Client: A leucine near the target's C-terminus is touched by both chains of this antibody Fv. The target is a glutaredoxin domain-containing protein from Saccharomycetales.

Target sequence: MFEFITSWFKSEPISPKIIEDINSTINSHKVVVYSKTYCPYCKSTKELFGKLNQDFKVVELDNVSDGSVIQRGLKEITGQGTVPNIFINGKQIGGNSDLQSLYSQGKLLGLLA

Starting antibody: VH: QVQLQESGPGLVKPSETLSLTCTVSGFSIKFGQSHWVRQAPGKGLEWLGVILNEDFAVYNTPFTSRLTISVDTSKNQFSLKLSSVTAADTAVYYCARPDYSRQMHWGQGTLVTVSS VL: EIVLTQSPDFQSVTPKEKVTITCRASQSVDTVLHWYQQKPDQSPKLLIKHASTLQSGIPSRFSGSGSGTDFTLTINSLEAEDAATYYCQQFWDDIGTFGQGTKLEIK

Structure prediction before any mutation:
């Protein structure tokens, strides 16, 4: 009994180094955006932070050799496998819709302070 | 090296405008949030507002009609104007903001007395 | 409007003992609550950010806990230099509301 789909779902274990690097990154910067350069929702996220004069760290997953492994690591840590994956003060915010919701509710500046 | 310093008149007449400037040295105020806080003699801390850029500031609810906070990044300064002052506005005024490493810095405070 | 109520307003404390100060919010502020110390004739100093994050240069005897509406600042083994007024501040609604303060004096 074998399935190409079944074997395709069995990814290699995420090395502890990848998880350690993600945690180091999100704790070293106030705002971290895991992104892909071609993603419209990632662009909207960056534009909002720009509007607020907020500096942020961007990791463009399509531009780094470990990008797919990092993205799997993010899903393991947070349950979110999609981009943008946004962190403020080391805590996951979620995606662009979550960020825009915080802004529209008047709850984003306090998190950025 | 990092320093915030409030400056402005220490005495303001009732009904006039209180004006203060915070001068920042040791790092640029281009990014981050710049706050004003005050403390009436013998009273607690009262947050006045924050400015992010020329077009975006948030004020505490009681002050929305009287308070303006502004920023001049070329001079590395941000300022406060409080109009129509009364004796209730007598306080020590503090400026505060983080640096690039997110360490919070406060000015030493300046007493402003509202008196005839 | 979010109101922060601290307890107690004033406490006379014995050195080397544990001191607990509480801050209760009128509605949830998630973890967006900060603690400040202010000594007489000095500017406020940030101790704890986001409920529990100890700031650089602050002694490890200070700790913070809580989320939602109920928050605690703890000083383990109080020292004489800890005599000060302590304020909580929330920023959840983008308004930086302070509590009324808690003054600690040494017996």
């Amino acid at each position: 009994m074998f399935e190409f789909i079944t074997s395709w779902f069995k990814s290699e274990p995420i090395s502890p180094k990848i998880i350690e690097d993600i945690n180091s990154t999100i704790n070293s910067h106030k705002v971290v955006v895991y992104s892909k350069t071609y993603c419209p929702y990632c662009k909207s996220t960056k534009e909002l932070f720009g509007k607020l004069n907020q500096d942020f760290k961007v990791v463009e997953l399509d531009n780094v050799s470990d990008g797919s492994v990092i993205q799997r690591g993010l899903k393991e840590i947070t349950g979110q496998g999609t981009v943008p994956n946004i962190f403020i003060n080391g805590k996951q915010i979620g995606g662009n819709s979550d960020l825009q919701s915080l802004y529209s509710q008047g709850k984003l500046l306090g998190l950025l302070a | 090296q990092v320093q915030l310093q409030e400056s402005g008149p220490g005495l303001v007449k009732p009904s006039e405008t209180l004006s203060l400037t915070c001068t920042v040295s040791g790092f640029s105020i281009k990014f981050g949030q710049s706050h004003w806080v005050r403390q009436a003699p013998g009273k607690g801390l009262e947050w006045l507002g924050v400015i992010l850029n020329e077009d975006f500031a948030v004020y505490n609810t009681p002050f929305t009609s009287r308070l303006t906070i502004s920023v001049d990044t070329s001079k590395n300064q941000f300022s406060l104007k409080l109009s129509s002052v009364t004796a209730a506005d007598t306080a020590v005024y503090y400026c505060a903001r983080p640096d690039y490493s997110r360490q919070m810095h406060w000015g030493q405070g300046t007493l402003v007395t509202v008196s005839s | 409007e979010i109101v922060l109520t601290q307890s107690p307003d004033f406490q006379s404390v014995t050195p080397k003992e544990k001191v607990t100060i509480t801050c209760r919010a009128s509605q949830s502020v998630d973890t967006v609550l900060h603690w400040y110390q202010q000594k007489p004739d000095q500017s406020p100093k940030l101790l704890i950010k986001h409920a529990s994050t100890l700031q650089s240069g602050i002694p490890s005897r200070f700790s913070g806990s809580g989320s939602g509406t109920d928050f605690t600042l703890t000083i383990n083994s109080l020292e004489a230099e800890d005599a000060a007024t302590y304020y909580c501040q929330q920023f959840w609604d983008d308004i930086g509301t302070f509590g009324q303060g808690t003054k600690l004096e040494i017996k």

Consultant: That is target L109, numbering sequentially along each chain. Nothing here comes from an experiment: structures and binding effects alike are computed. Each trial is compared with the parent sequence, the best design so far.

Client: What does light F91Y, in CDR-L3, do?

Consultant: Predicted affinity increases, and the substitution is kept. Phenylalanine rests against target G110 and A113; tyrosine holds those contacts and also reaches target L109. That extra reach may explain the gain.

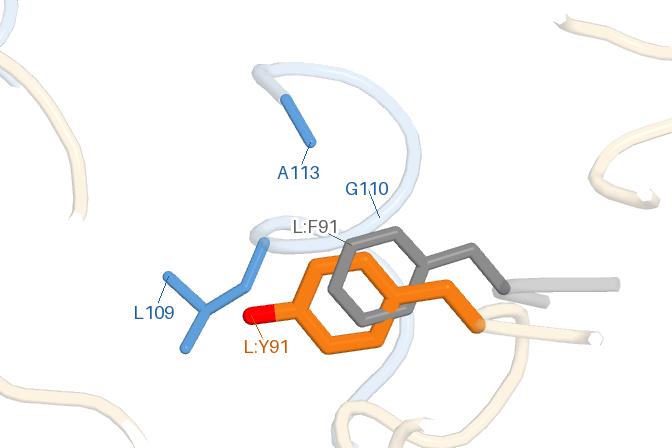
Light F91Y beside target L109, G110 and A113, with the old side chain gray, the new one orange and the target's residues blue. Throughout, dashed lines are the polar contacts of just the one model drawn; only those that persist from model to model count as bonds in the text.

Client: And the same exchange in CDR-H1, heavy F31Y?

Consultant: Predicted affinity is essentially unchanged, so the parent sequence stands. Either ring lies against target N53, and tyrosine's added contact with target D55 brings no evident benefit.

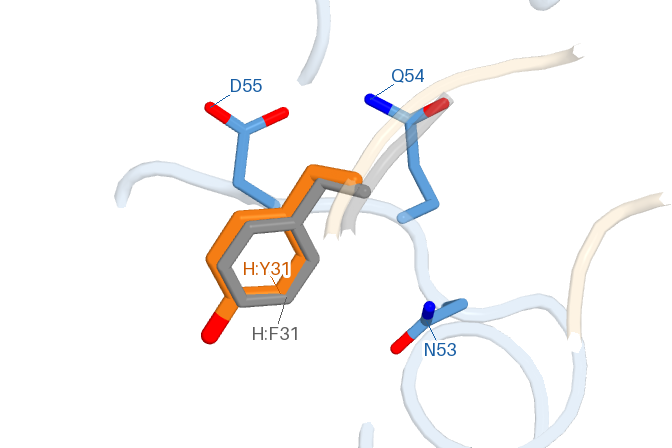
Heavy F31Y with target N53, Q54 and D55.

Client: What about heavy Q33V, in the same loop?

Consultant: It is expected to reduce affinity sharply and is dropped. Glutamine hydrogen-bonds to the backbone of target L109 and touches target A113. The variant cannot be placed reliably, but valine's side chain has no way to make that bond.

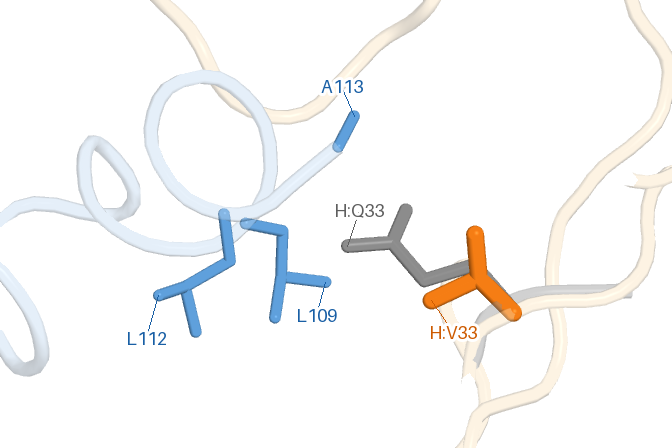
Heavy Q33V, laid onto the parent's pose, with target L109, L112 and A113.

Client: How does heavy F56G, in CDR-H2, fare?

Consultant: It is predicted to destabilize the complex severely, so phenylalanine stays. The ring covers a hydrophobic patch formed by target L52, Y103 and L109. Glycine presumably leaves this bare, though the variant's binding geometry is uncertain.

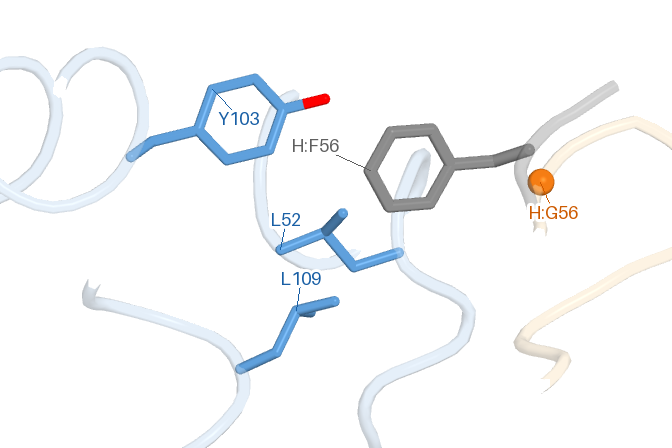
Heavy F56G with target L52, Y103 and L109.

Client: Suppose heavy L52F in CDR-H2 joins light K49F in the framework and light H50Y in CDR-L2.

Consultant: Predicted affinity decreases steeply, and none is kept. In the parent, heavy L52 meets target L52 and L109, light K49 sits near the like-charged target K30, and light H50 grazes target N89 and its surroundings. The larger rings may crowd the interface, but there is no dependable structure, and no single substitution can be blamed.

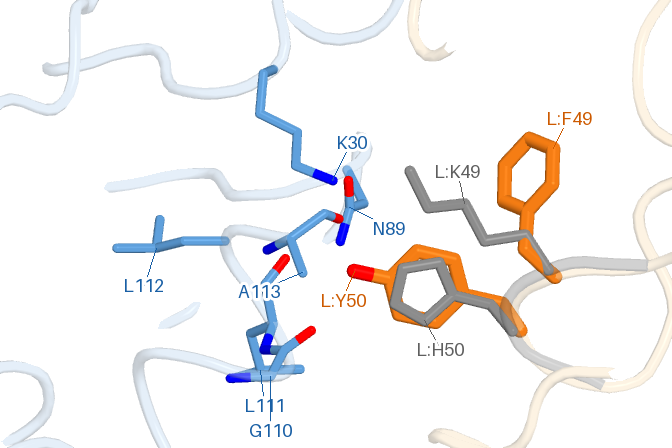
Light H50Y and K49F, laid onto the parent's pose, with target K30, N89 and G110 to A113.

Client: And heavy L52V alone?

Consultant: This is expected to enhance affinity and enters the parent sequence. Valine still touches target L52 and L109, although a backbone hydrogen bond to target N53 goes. Elsewhere, light D94 gains contact with target K107 and a hydrogen bond to the backbone of target G110. Perhaps the smaller side chain lets the antibody settle better.

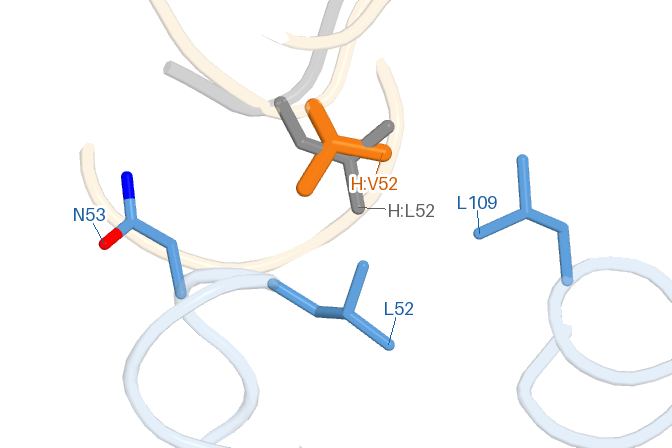
Heavy L52V with target L52, N53 and L109.

Client: What happens with heavy Q33I, V50I and F56H, plus light D94F?

Consultant: A large loss of affinity is predicted, and the set is discarded. Heavy V50 only skims target L109, but the other substitutions remove heavy Q33's hydrogen bond, heavy F56's hydrophobic ring and the light D94 carboxylate that bonds to the backbone of target L109 and G110. Any of these could matter; the modelled complex is too uncertain to say.

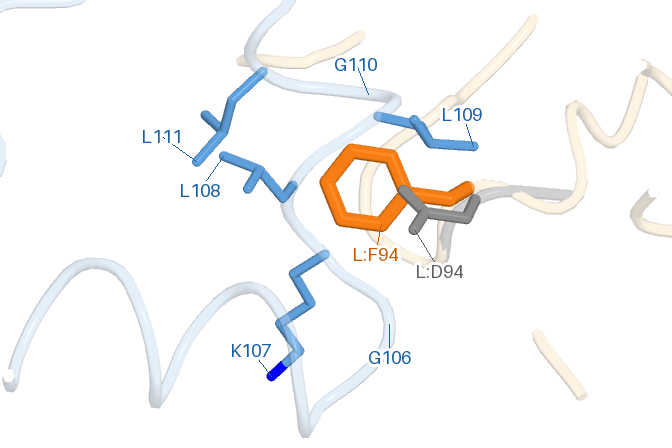
Light D94F, laid onto the parent's pose, with target G106 to L111.

Client: How about heavy F31Y, Q33L and V52L with light Y91F?

Consultant: Together they are predicted to destabilize the complex greatly, so the parent sequence stays. No trustworthy pose emerges. The set reverses both earlier gains and removes the heavy Q33 amide that bonds to target L109, whereas heavy F31Y alone is neutral.

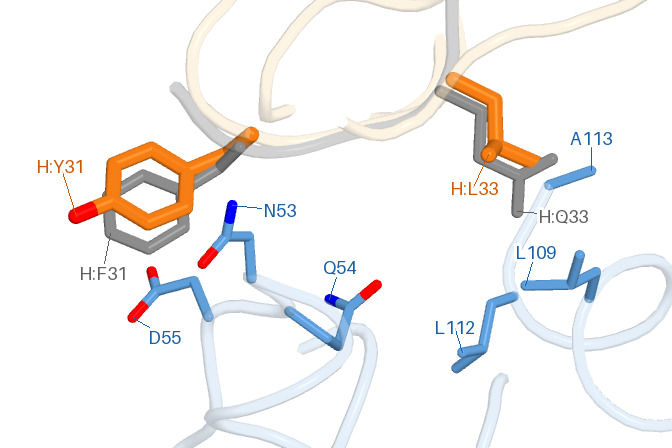
Heavy F31Y and Q33L with target N53 to D55, L109, L112 and A113.

Client: And heavy Q33L and V52L with light V32I and Y91F?

Consultant: Predicted affinity again falls far below the parent's, and nothing carries forward. Light V32, in CDR-L1, touches target G110. With no reliable structure and the other substitutions shared with the previous trial, isoleucine's own effect is unknown.

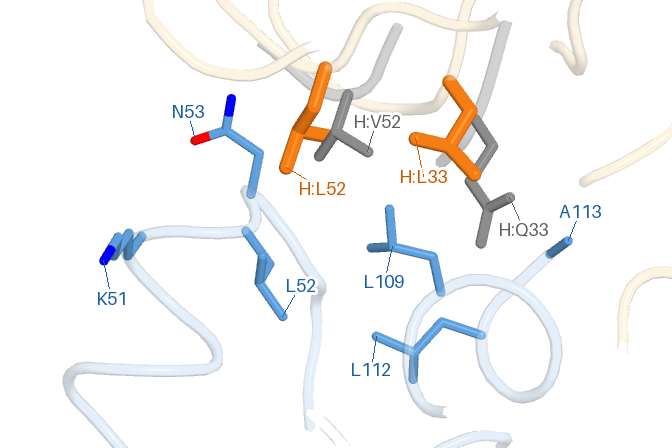
Heavy V52L and Q33L with target K51 to N53, L109, L112 and A113.

Client: What comes of heavy N53S with light Y91F and W92Y?

Consultant: The combination is predicted to stabilize the complex and becomes the parent sequence. In CDR-H2, serine gives up asparagine's hydrogen bond to the backbone of target K51, while the backbones of heavy G32 and V52 gain bonds to target N53. Light Y92 lies against target K107, as tryptophan does, and adds a hydrogen bond to it. Light F91 loses contact with target L109. This trial alone cannot divide the credit.

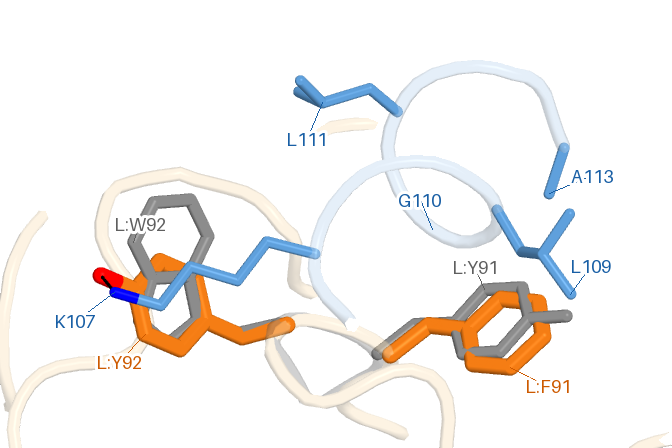
Light Y91F and W92Y with target K107, L109 to L111 and A113.

Client: What if heavy S53N restores just the asparagine?

Consultant: Predicted affinity decreases, so serine stays. The bond to the backbone of target K51 returns, and heavy V52 regains target L109, so the contacts do not explain the loss. An extra hydrogen bond is not automatically a gain.

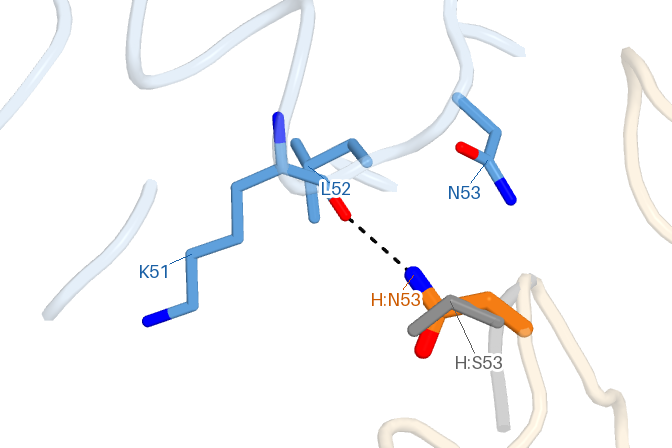
Heavy S53N with target K51, L52 and N53.

Client: What does heavy Q33L do by itself?

Consultant: It is expected to reduce affinity greatly and is not kept. Leucine still touches target A113, but the hydrogen bond to target L109 disappears, as does the backbone bond between heavy G32 and target N53. Together with the valine result, this suggests the position needs glutamine's polar tip.

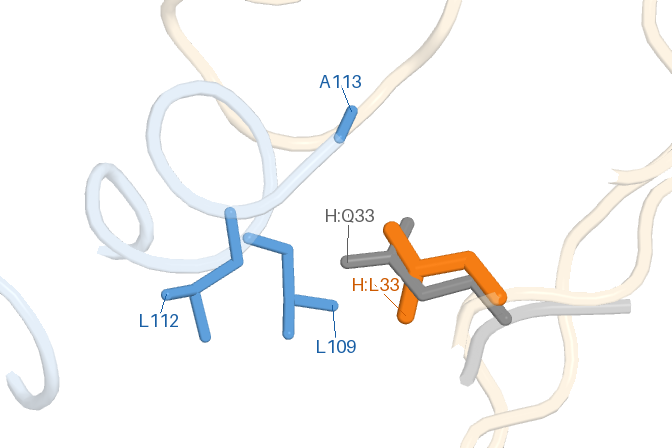
Heavy Q33L with target L109, L112 and A113.

Client: And heavy F31Y with light Y92Q, D93S and D94N?

Consultant: Predicted affinity drops sharply, leaving the parent sequence in place. Light Q92 loses the hydrogen bond to target K107. Light N94 keeps the bonds to target G106 and L109 but loses those to the backbone of target K107 and G110, plausibly because an amide accepts bonds from backbone NH groups less well than a carboxylate. Light 93 only brushes target G106 either way, and heavy Y31 adds target D55. Light 92 and 94 are the likelier causes, though neither is isolated.

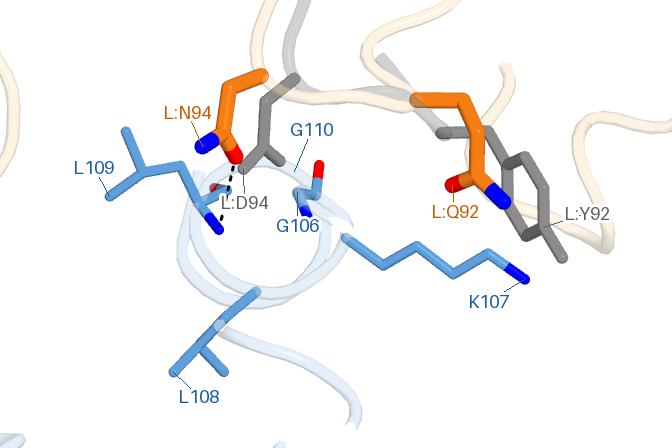
Light D94N and Y92Q with target G106 to G110.

Client: How do heavy K30S, Q33L and V52L fare with light D93N?

Consultant: Strong destabilization is predicted, and they are set aside. The variant has no credible pose. Heavy K30 and light D93 hardly reach the target in the parent, while heavy Q33L alone is damaging enough that it could account for the result.

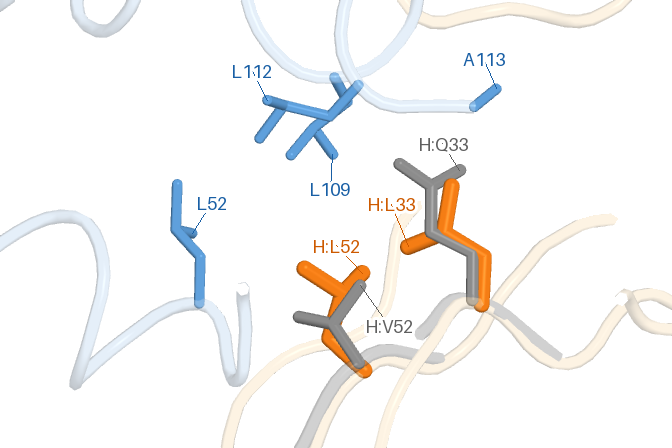
Heavy V52L and Q33L with target L52, L109, L112 and A113.

Client: What about heavy F31Y and R102W with light F91Y and Y92W?

Consultant: Predicted affinity increases, and all four join the parent sequence. In CDR-H3, arginine holds a positive charge near target K30; tryptophan removes that charge and lies against target H29 and K30. Light Y91 regains target L109, light W92 trades its hydrogen bond to target K107 for contact with target L111, and heavy Y31 stays on target N53. Relief of repulsion may help, as may light F91Y given the first trial, but their shares are unresolved.

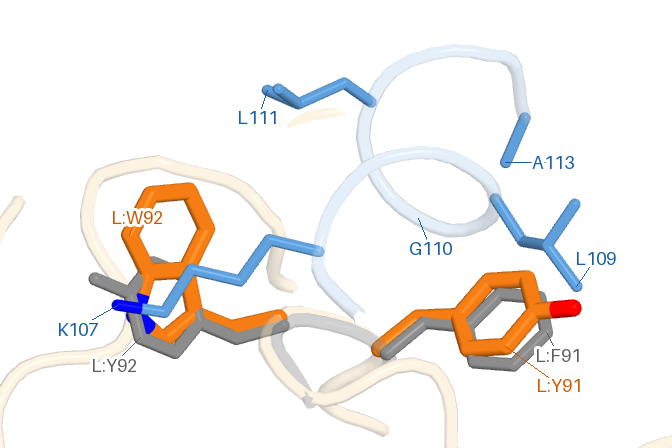
Light F91Y and Y92W with target K107, L109 to L111 and A113.

Client: And heavy S53T?

Consultant: Expected affinity holds about level, so serine remains. Threonine sits more closely against target L52 and N53, but heavy G32 and V52 lose their backbone bonds to target N53. The gains and losses may cancel.

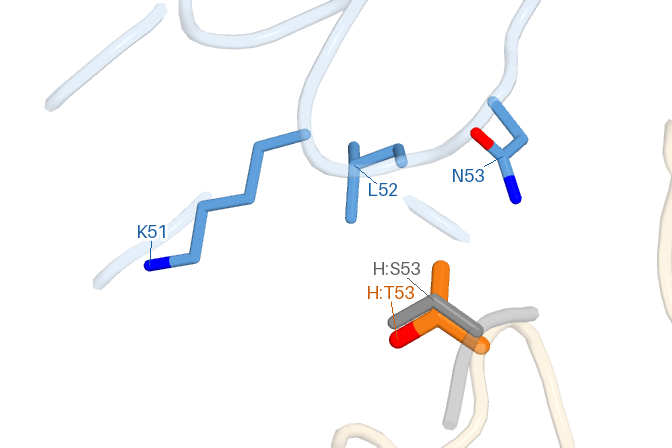
Heavy S53T with target K51, L52 and N53.

Client: Which design ranks highest overall?

Consultant: The one that differs from the start by heavy F31Y, L52V, N53S and R102W and light F91Y. Its predicted affinity is far higher than the start's, and its interface is modelled with confidence.

Final antibody: VH: QVQLQESGPGLVKPSETLSLTCTVSGFSIKYGQSHWVRQAPGKGLEWLGVIVSEDFAVYNTPFTSRLTISVDTSKNQFSLKLSSVTAADTAVYYCARPDYSWQMHWGQGTLVTVSS VL: EIVLTQSPDFQSVTPKEKVTITCRASQSVDTVLHWYQQKPDQSPKLLIKHASTLQSGIPSRFSGSGSGTDFTLTINSLEAEDAATYYCQQYWDDIGTFGQGTKLEIK

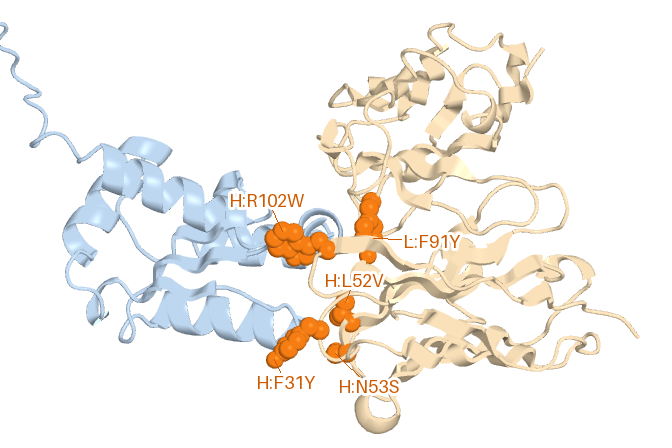
The whole final complex, with the target pale blue, the antibody pale orange and the side chains that differ from the start as orange spheres.

Client: So what does this target want from a binder?

Consultant: The predictions favor surrounding target L109 with hydrophobic side chains while hydrogen-bonding to its backbone. The clearest needs are glutamine at heavy 33, for that backbone bond, and phenylalanine at heavy 56, over target L52, Y103 and L109. Nearby, smaller residues do better: valine over leucine at heavy 52, and serine over asparagine at heavy 53, with threonine comparable. Tyrosine is preferred at light 91.

With support only from combined substitutions, the predictions also favor aspartate at light 94 against the target backbone from G106 to G110, an aromatic at light 92 on target K107, and tryptophan at heavy 102 beside target K30. Heavy 31 accepts phenylalanine or tyrosine. They argue against aliphatic residues at heavy 33, stripping the ring from heavy 56, and installing bulky aromatics together at heavy 52 and light 49 and 50.